Learning to design a minibinder against RNA pyrophosphohydrolase

The target is RNA pyrophosphohydrolase from Gammaproteobacteria.

Target sequence: MIDKDGYRANVAIVLLNSRNRLFWGQRKNRTSWQFPQGGVNPNETPLQAMYRELYEEVGLRPHDVEVVASTRDWFIYDIPESLVRKNSPCCIGQKQKWFLLKLKTSENNIDLEANATPEFDNWRWVSYWYPINHVVYFKQEVYKKALTYFKDYIER

Starting binder sequence: DDYLEEIYEEEYGGDTEEFEKMLKYLEEMVKAQYEFLKERPENSDLTDEIYEKKFLDAIAEFFDDFGYELTDEQLKELLKFVLKRILEQ

Folding the sequences together gives this model.
Amino acid sequence: MIDKDGYRANVAIVLLNSRNRLFWGQRKNRTSWQFPQGGVNPNETPLQAMYRELYEEVGLRPHDVEVVASTRDWFIYDIPESLVRKNSPCCIGQKQKWFLLKLKTSENNIDLEANATPEFDNWRWVSYWYPINHVVYFKQEVYKKALTYFKDYIER
Amino acid sequence: DDYLEEIYEEEYGGDTEEFEKMLKYLEEMVKAQYEFLKERPENSDLTDEIYEKKFLDAIAEFFDDFGYELTDEQLKELLKFVLKRILEQ
Repeated sequence: MIDKDGYRANVAIVLLNSRNRLFWGQRKNRTSWQFPQGGVNPNETPLQAMYRELYEEVGLRPHDVEVVASTRDWFIYDIPESLVRKNSPCCIGQKQKWFLLKLKTSENNIDLEANATPEFDNWRWVSYWYPINHVVYFKQEVYKKALTYFKDYIER
Repeated sequence: DDYLEEIYEEEYGGDTEEFEKMLKYLEEMVKAQYEFLKERPENSDLTDEIYEKKFLDAIAEFFDDFGYELTDEQLKELLKFVLKRILEQ
């Protein structure tokens, strides 16, 4: 959904296991890997969208996780002017709300096929800083910002 | 096929200046993705085919993030054209 200012609202999920390693998903039929993410639907809060995306992409339900933290402000990135469609109600950028979750149940509950149209077809646990250098280049800075922000919330 | 022509007419209304700006941005995206991948030691042995797939995936992910849906055939045609433009420089 595009807001009144032209931004597409999105949520992203950093999911930790008991050893503070991160869920890292390979996009279906792609060589690229990313965190779970998705758009906020009409009449959804960011939190509701986060739980929906968690189930759709990872197969986990609210009781399977603890919400450790979320970003208070939207992280913004703008679409380049050259890609803004001239005559459509298109987005001028994306705004993102990030959530830090901790898995409370067995990782055997992870189910990439919970949705009829899976987003991921493979996954693994990776070290905390690994994603910054392995996500597609144009997401590197927002990943760095989110993981740096969340580092202060990690126990120990 | 004529998938580039469809994008040119449908998304840009045949406006050459705006379409050229889009193509130049995609050229820079592919170049930046190449440099990003090349900097990583684990990518030292990637084949041209694997690089091409990673470029395709980057373009697809960029458009997906902004709600533009392109078919795999459209993405491949677009990438071929972008690579040709880069090589002509």

All structures here are computer predictions, and every outcome is calculated from the modelled interface rather than measured.

Problem, round 1. Binder D65, in helix 3, forms a salt bridge with target K139 and a hydrogen bond from its own backbone to target Q94. What happens with D to E at position 65, which lengthens the side chain by one carbon?

Solution. Predicted affinity stays about the same, so the starting sequence remains the working design, the one on which the next substitution is made. E65 keeps the old interactions, adds hydrogen bonds to target Q37, Y77 and Q94, and rests against target F138 and K139. The cost of ordering a longer side chain and stripping water from polar groups may cancel these gains.

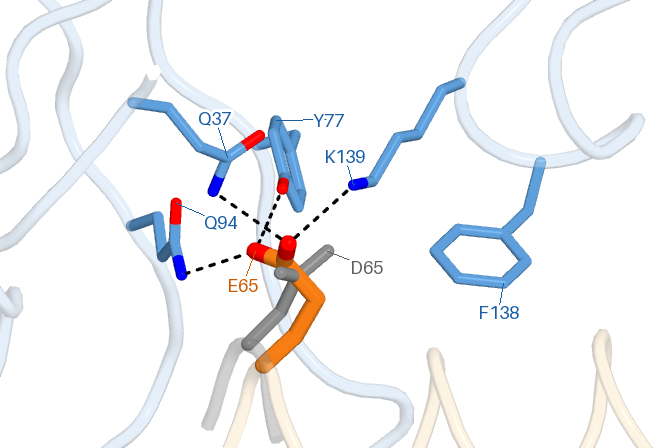
D to E at position 65 with target Q37, Y77, Q94, F138 and K139, showing the old side chain in gray, the new one in orange and target residues in blue. These views use one predicted model apiece and draw its polar contacts as dashes; some don't hold up in repeat predictions, and the text doesn't count them.

Problem, round 2. Binder M29, in helix 2, lies against target Y137, while binder A60, in helix 3, only grazes target R30. How does the design respond to M to D at position 29 together with A to S at position 60?

Solution. Predicted affinity falls, and neither substitution is kept. The binder cannot be placed reliably, so its new contacts are unknown. A charged aspartate is plausibly a poor replacement for methionine beside an aromatic ring, but the serine could also contribute.

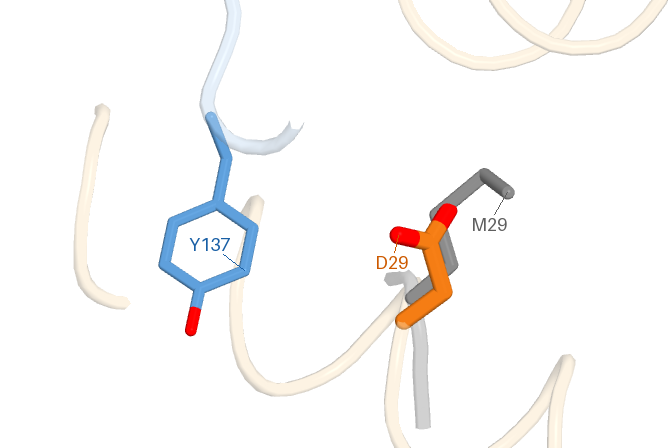
M to D at position 29, with target Y137.

Problem, round 3. Binder M29 touches target Y137, and binder K53, in helix 3, leans on target T31. What follows from M to F at position 29 plus K to R at position 53?

Solution. There is little change in predicted affinity, and the working design stands. F29 reaches target F138 as well as Y137, while R53 still meets target T31. Each substitution preserves the general chemistry of its site, so both may be tolerated, or their effects may offset each other.

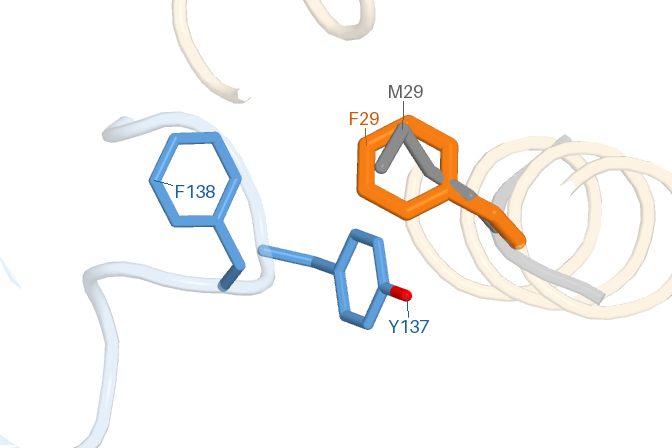
M to F at position 29, with target Y137 and F138.

Problem, round 4. Binder Q33, one turn along helix 2 from M29, also sits against target Y137. What does Q to W at position 33 do?

Solution. It brings a large fall in predicted affinity and is discarded. The prediction offers no trustworthy arrangement of the complex. Aromatic rings can pair well, but they need room, and tryptophan may simply be too bulky for the space glutamine occupies.

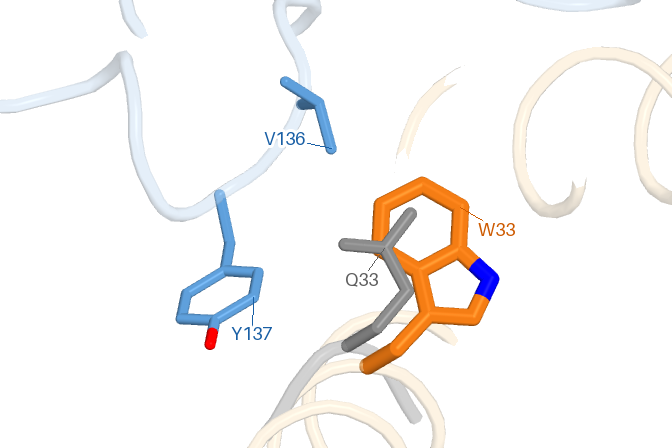
Q to W at position 33, overlaid on the earlier design's pose, with target V136 and Y137.

Problem, round 5. Binder A32, in helix 2, meets target Y137 with a side chain that is just a methyl group. Which way does A to K at position 32 move the prediction?

Solution. Predicted affinity rises, and K32 joins the working design. Its partner is still target Y137, so the contacts alone do not explain the gain. One possibility is that lysine lays its flexible hydrocarbon stem along the ring while its charged tip stays in water.

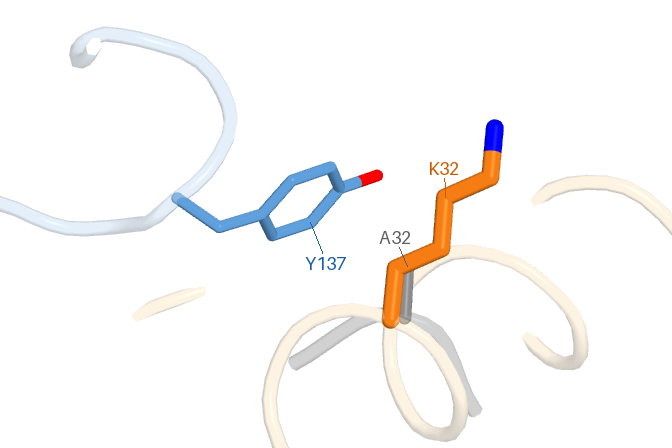
A to K at position 32, with target Y137.

Problem, round 6. Binder K32 now rests on target Y137. What is the effect of K to W at position 32?

Solution. Predicted affinity falls sharply, so lysine stays. W32 touches target Y137, but binder Q33 and F36 both lose their packing against that residue, and Q33 also loses a hydrogen bond to its backbone. The rigid ring system seems to reach the tyrosine at its neighbours' expense, which shows why contacts beyond the substituted position deserve a look.

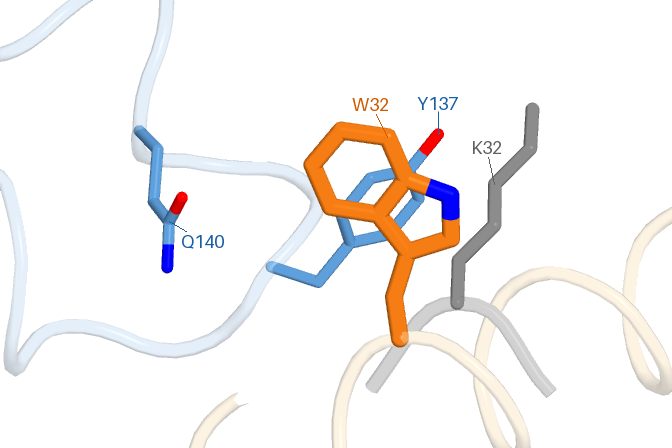
K to W at position 32, with target Y137 and Q140.

Problem, round 7. Binder D57, in helix 3, lies against target R30 and forms a salt bridge with it. It also hydrogen bonds to the side chain of target T31 and the backbone of target T31 and S32. How does D to Y at position 57 fare?

Solution. The fall in predicted affinity is steep, and D57 is retained. No dependable pose emerges for the variant. A compact carboxylate can pair with arginine while accepting hydrogen bonds from a loop, and a large, neutral tyrosine probably cannot reproduce that arrangement.

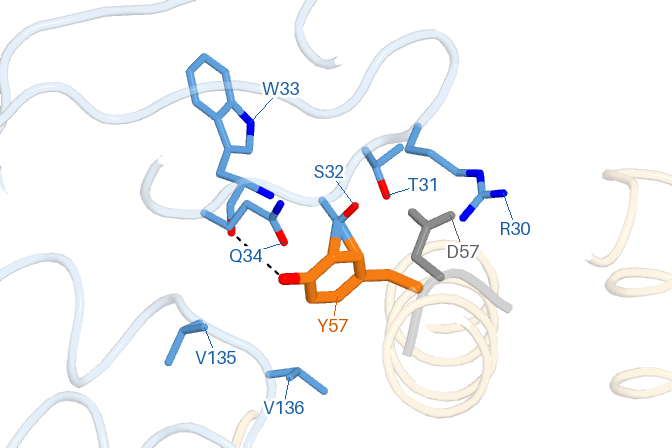
D to Y at position 57, with target residues including R30, T31 and S32.

Problem, round 8. In the working design, binder Q33 both touches target Y137 and hydrogen bonds to its backbone. What comes of Q to Y at position 33?

Solution. Predicted affinity falls, and glutamine keeps its place. Y33 contacts target Y137 but lacks the backbone hydrogen bond, and binder F36 loses its hold on the same residue. Taken with round 4, this suggests that a slim polar side chain fits here better than an aromatic one.

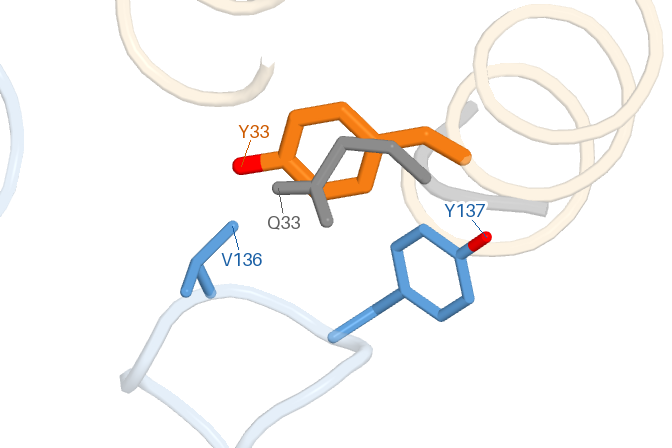
Q to Y at position 33, with target V136 and Y137.

Problem, round 9. Binder M29 still offers its flexible, nonpolar side chain to target Y137. What happens with M to Y at position 29?

Solution. The result is a fall in predicted affinity, leaving the working design unchanged. Y29 touches target Y137 and F138. Elsewhere, binder Y12 gains a hydrogen bond to the backbone of target S82, binder A58 meets target V136, and binder D64 replaces D72 in a salt bridge with target R30. However, binder Q33 no longer packs against target Y137. The larger, more polar residue may disturb the fit around Y137, although so many shifts leave the cause uncertain.

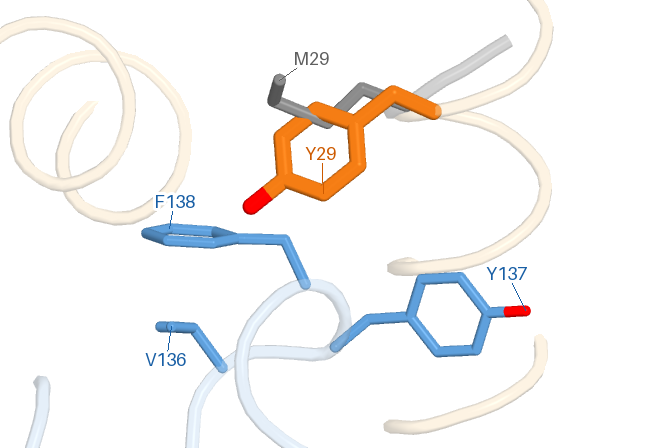
M to Y at position 29, with target V136, Y137 and F138.

Problem, round 10. Binder K32 contacts target Y137, and binder E42, in the loop after helix 2, hydrogen bonds to target H134. What do K to M at position 32 and E to S at position 42 do together?

Solution. Predicted affinity falls a long way, and both are dropped. The modelled placement is too uncertain to read contacts from. Serine may be too short to reach target H134, or lysine's charge may matter, but this round cannot separate the two.

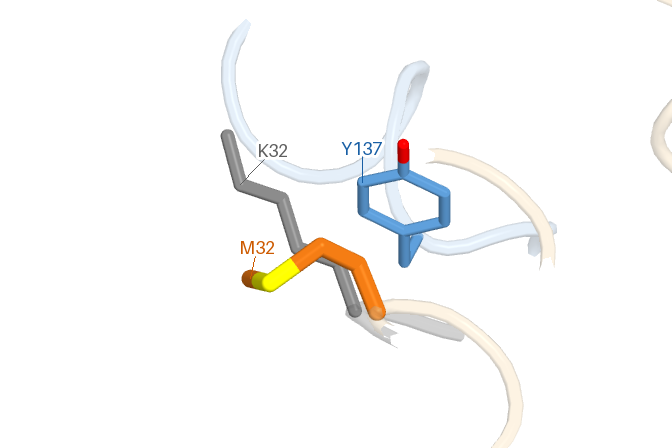
K to M at position 32, with target Y137.

Problem, round 11. Binder F66, in helix 3, spreads across target Y77, I79 and G93. How does the design take F to V at position 66?

Solution. Predicted affinity holds roughly level, and the working design keeps F66. Valine reaches only target I79. This hints that a modest hydrophobic contact is enough here and that the ring's wider reach adds little.

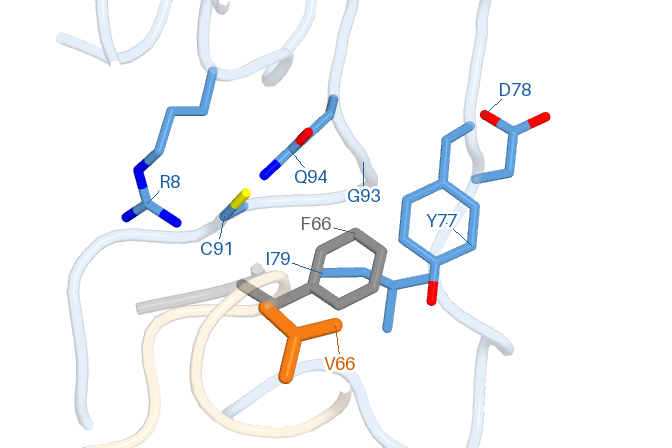
F to V at position 66, with target residues including Y77, I79 and G93.

Problem, round 12. Binder K53 rests against T31 in a target loop. What does K to R at position 53 do on its own?

Solution. Predicted affinity falls, so K53 remains. Arginine makes only a glancing contact with target T31, perhaps because its broad, flat tip fits the loop less well despite carrying the same charge. Round 3 included this substitution with no net loss, but positions 29 and 32 were different there and may have masked the cost.

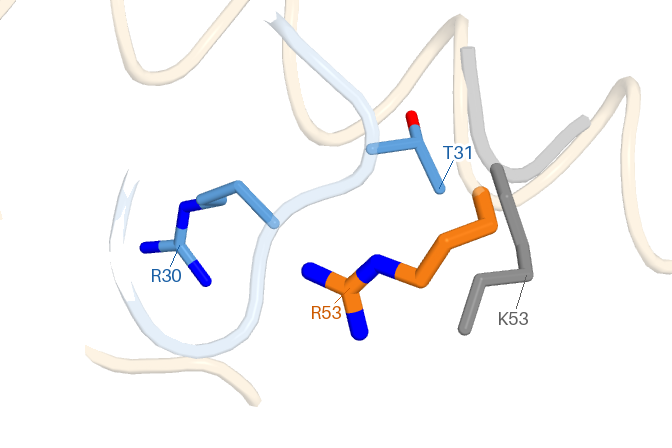
K to R at position 53, with target R30 and T31.

Problem, round 13. Binder M29 touches target Y137, and binder F62, in helix 3, sits among the hydrophobic target residues P80, L83 and F138. What results from M to V at position 29 with F to Y at position 62?

Solution. The pair produces a rise in predicted affinity, and both enter the working design. V29 and Y62 keep their predecessors' partners, and binder D65 gains a hydrogen bond to target Y77. A small adjustment in how the helices sit could explain the gain, but neither substitution can be credited alone.

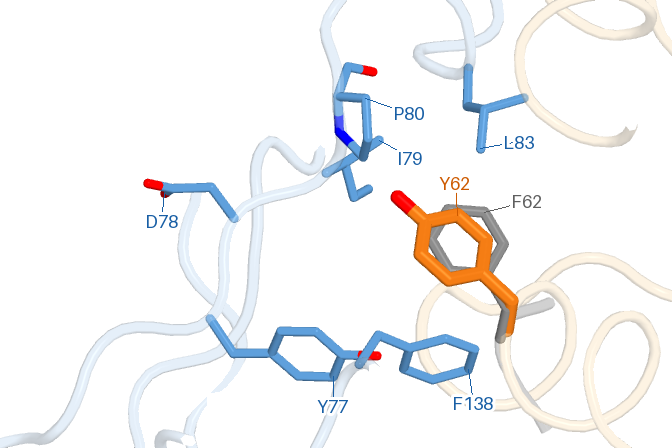
F to Y at position 62, with target residues including P80, L83 and F138.

Problem, round 14. Binder D15, in a loop, just brushes target K86. Binder E61, in helix 3, contacts target V136, F138 and K139, forming a salt bridge with the lysine. What is the outcome of D to E at position 15 plus E to W at position 61?

Solution. Predicted affinity falls heavily, and neither is carried forward. E15 finds no consistent partner. W61 touches target R27, S32, W33, Q34, V135, V136 and K139 and hydrogen bonds to Q34, while binder D57 gains contact with target S32. Yet position 61 loses its salt bridge, and binder D65 loses its hydrogen bond to target Y77. Broad packing may be a poor trade for these polar interactions, though a cost from E15 cannot be excluded.

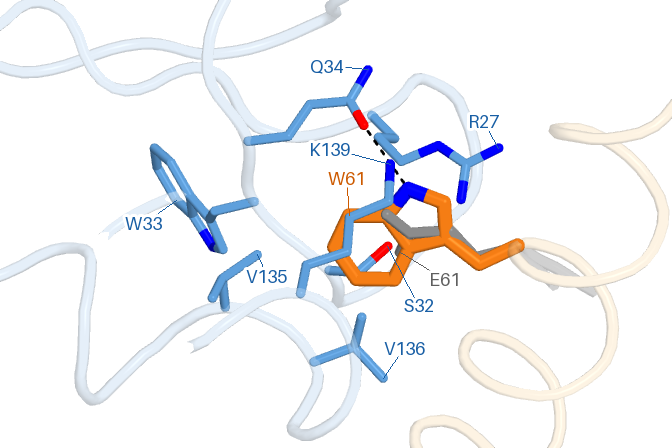
E to W at position 61, with target R27, S32, W33, Q34, V135, V136 and K139.

Problem, round 15. Binder Y62 lies against target P80, L83 and F138. What does Y to L at position 62 bring?

Solution. Predicted affinity rises, and L62 is adopted. Leucine keeps target L83 and F138 while giving up P80. Binder K53 gains a hydrogen bond to the backbone of target N29, although it also comes near the like charge of target R30. The hydrophobic patch apparently needs no aromatic ring, and a smaller side chain may let helix 3 settle more favorably.

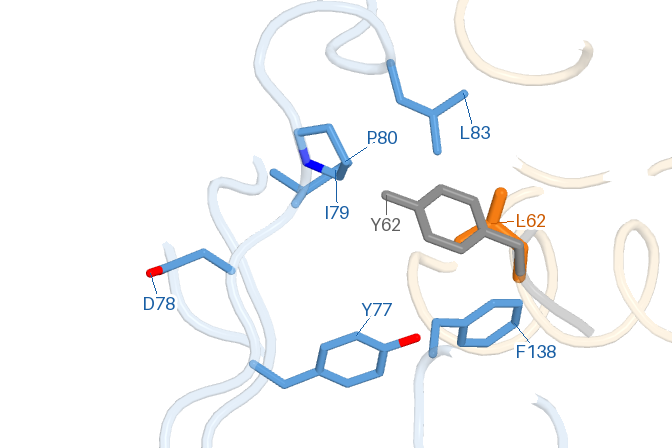
Y to L at position 62, with target residues including P80, L83 and F138.

The best design overall carries M to V at position 29, A to K at position 32 and F to L at position 62, the last by way of tyrosine. Its predicted affinity is far above that of the start, and its interface is modelled with confidence.

Final binder sequence: DDYLEEIYEEEYGGDTEEFEKMLKYLEEVVKKQYEFLKERPENSDLTDEIYEKKFLDAIAELFDDFGYELTDEQLKELLKFVLKRILEQ

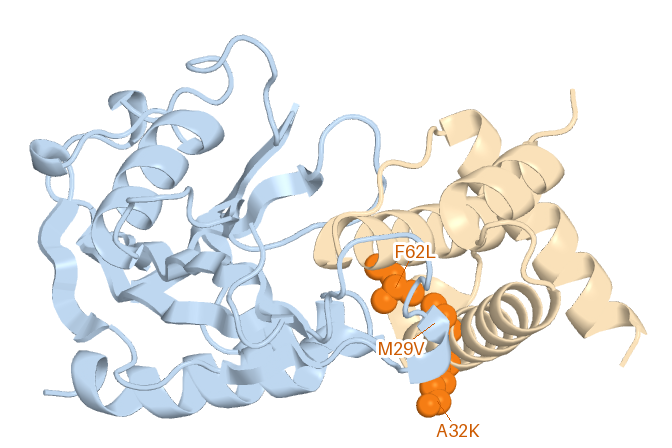
The whole final complex, with the target in pale blue, the binder in pale orange and side chains that differ from the start as orange spheres.

The predictions favor a binder whose helix 2 surrounds target Y137 without crowding it. That means a nonpolar residue such as valine at binder position 29, a flexible lysine at 32, a glutamine at 33 that can hydrogen bond to the target backbone, and an undisturbed F36. Tryptophan at 32 or 33 and tyrosine at 29 or 33 all lower predicted affinity. Aspartate at 29, methionine at 32 and serine at 42 or 60 are suspect, though each appears only in a paired substitution.

Along helix 3, the predictions favor hydrophobic side chains at binder positions 62 and 66, with leucine preferred at 62 and either phenylalanine or valine serving at 66. Around them, acidic residues match the target's positive charges: binder D57 pairs with target R30, binder D64 with target R27, and binder E61 and D65 with target K139. Position 65 accepts either acid, while position 53 does better with lysine than arginine. The models argue against trading the acid at 57, and probably the one at 61, for a bulky aromatic, and they favor side chains that preserve their neighbours' interactions over those that merely touch more of the target.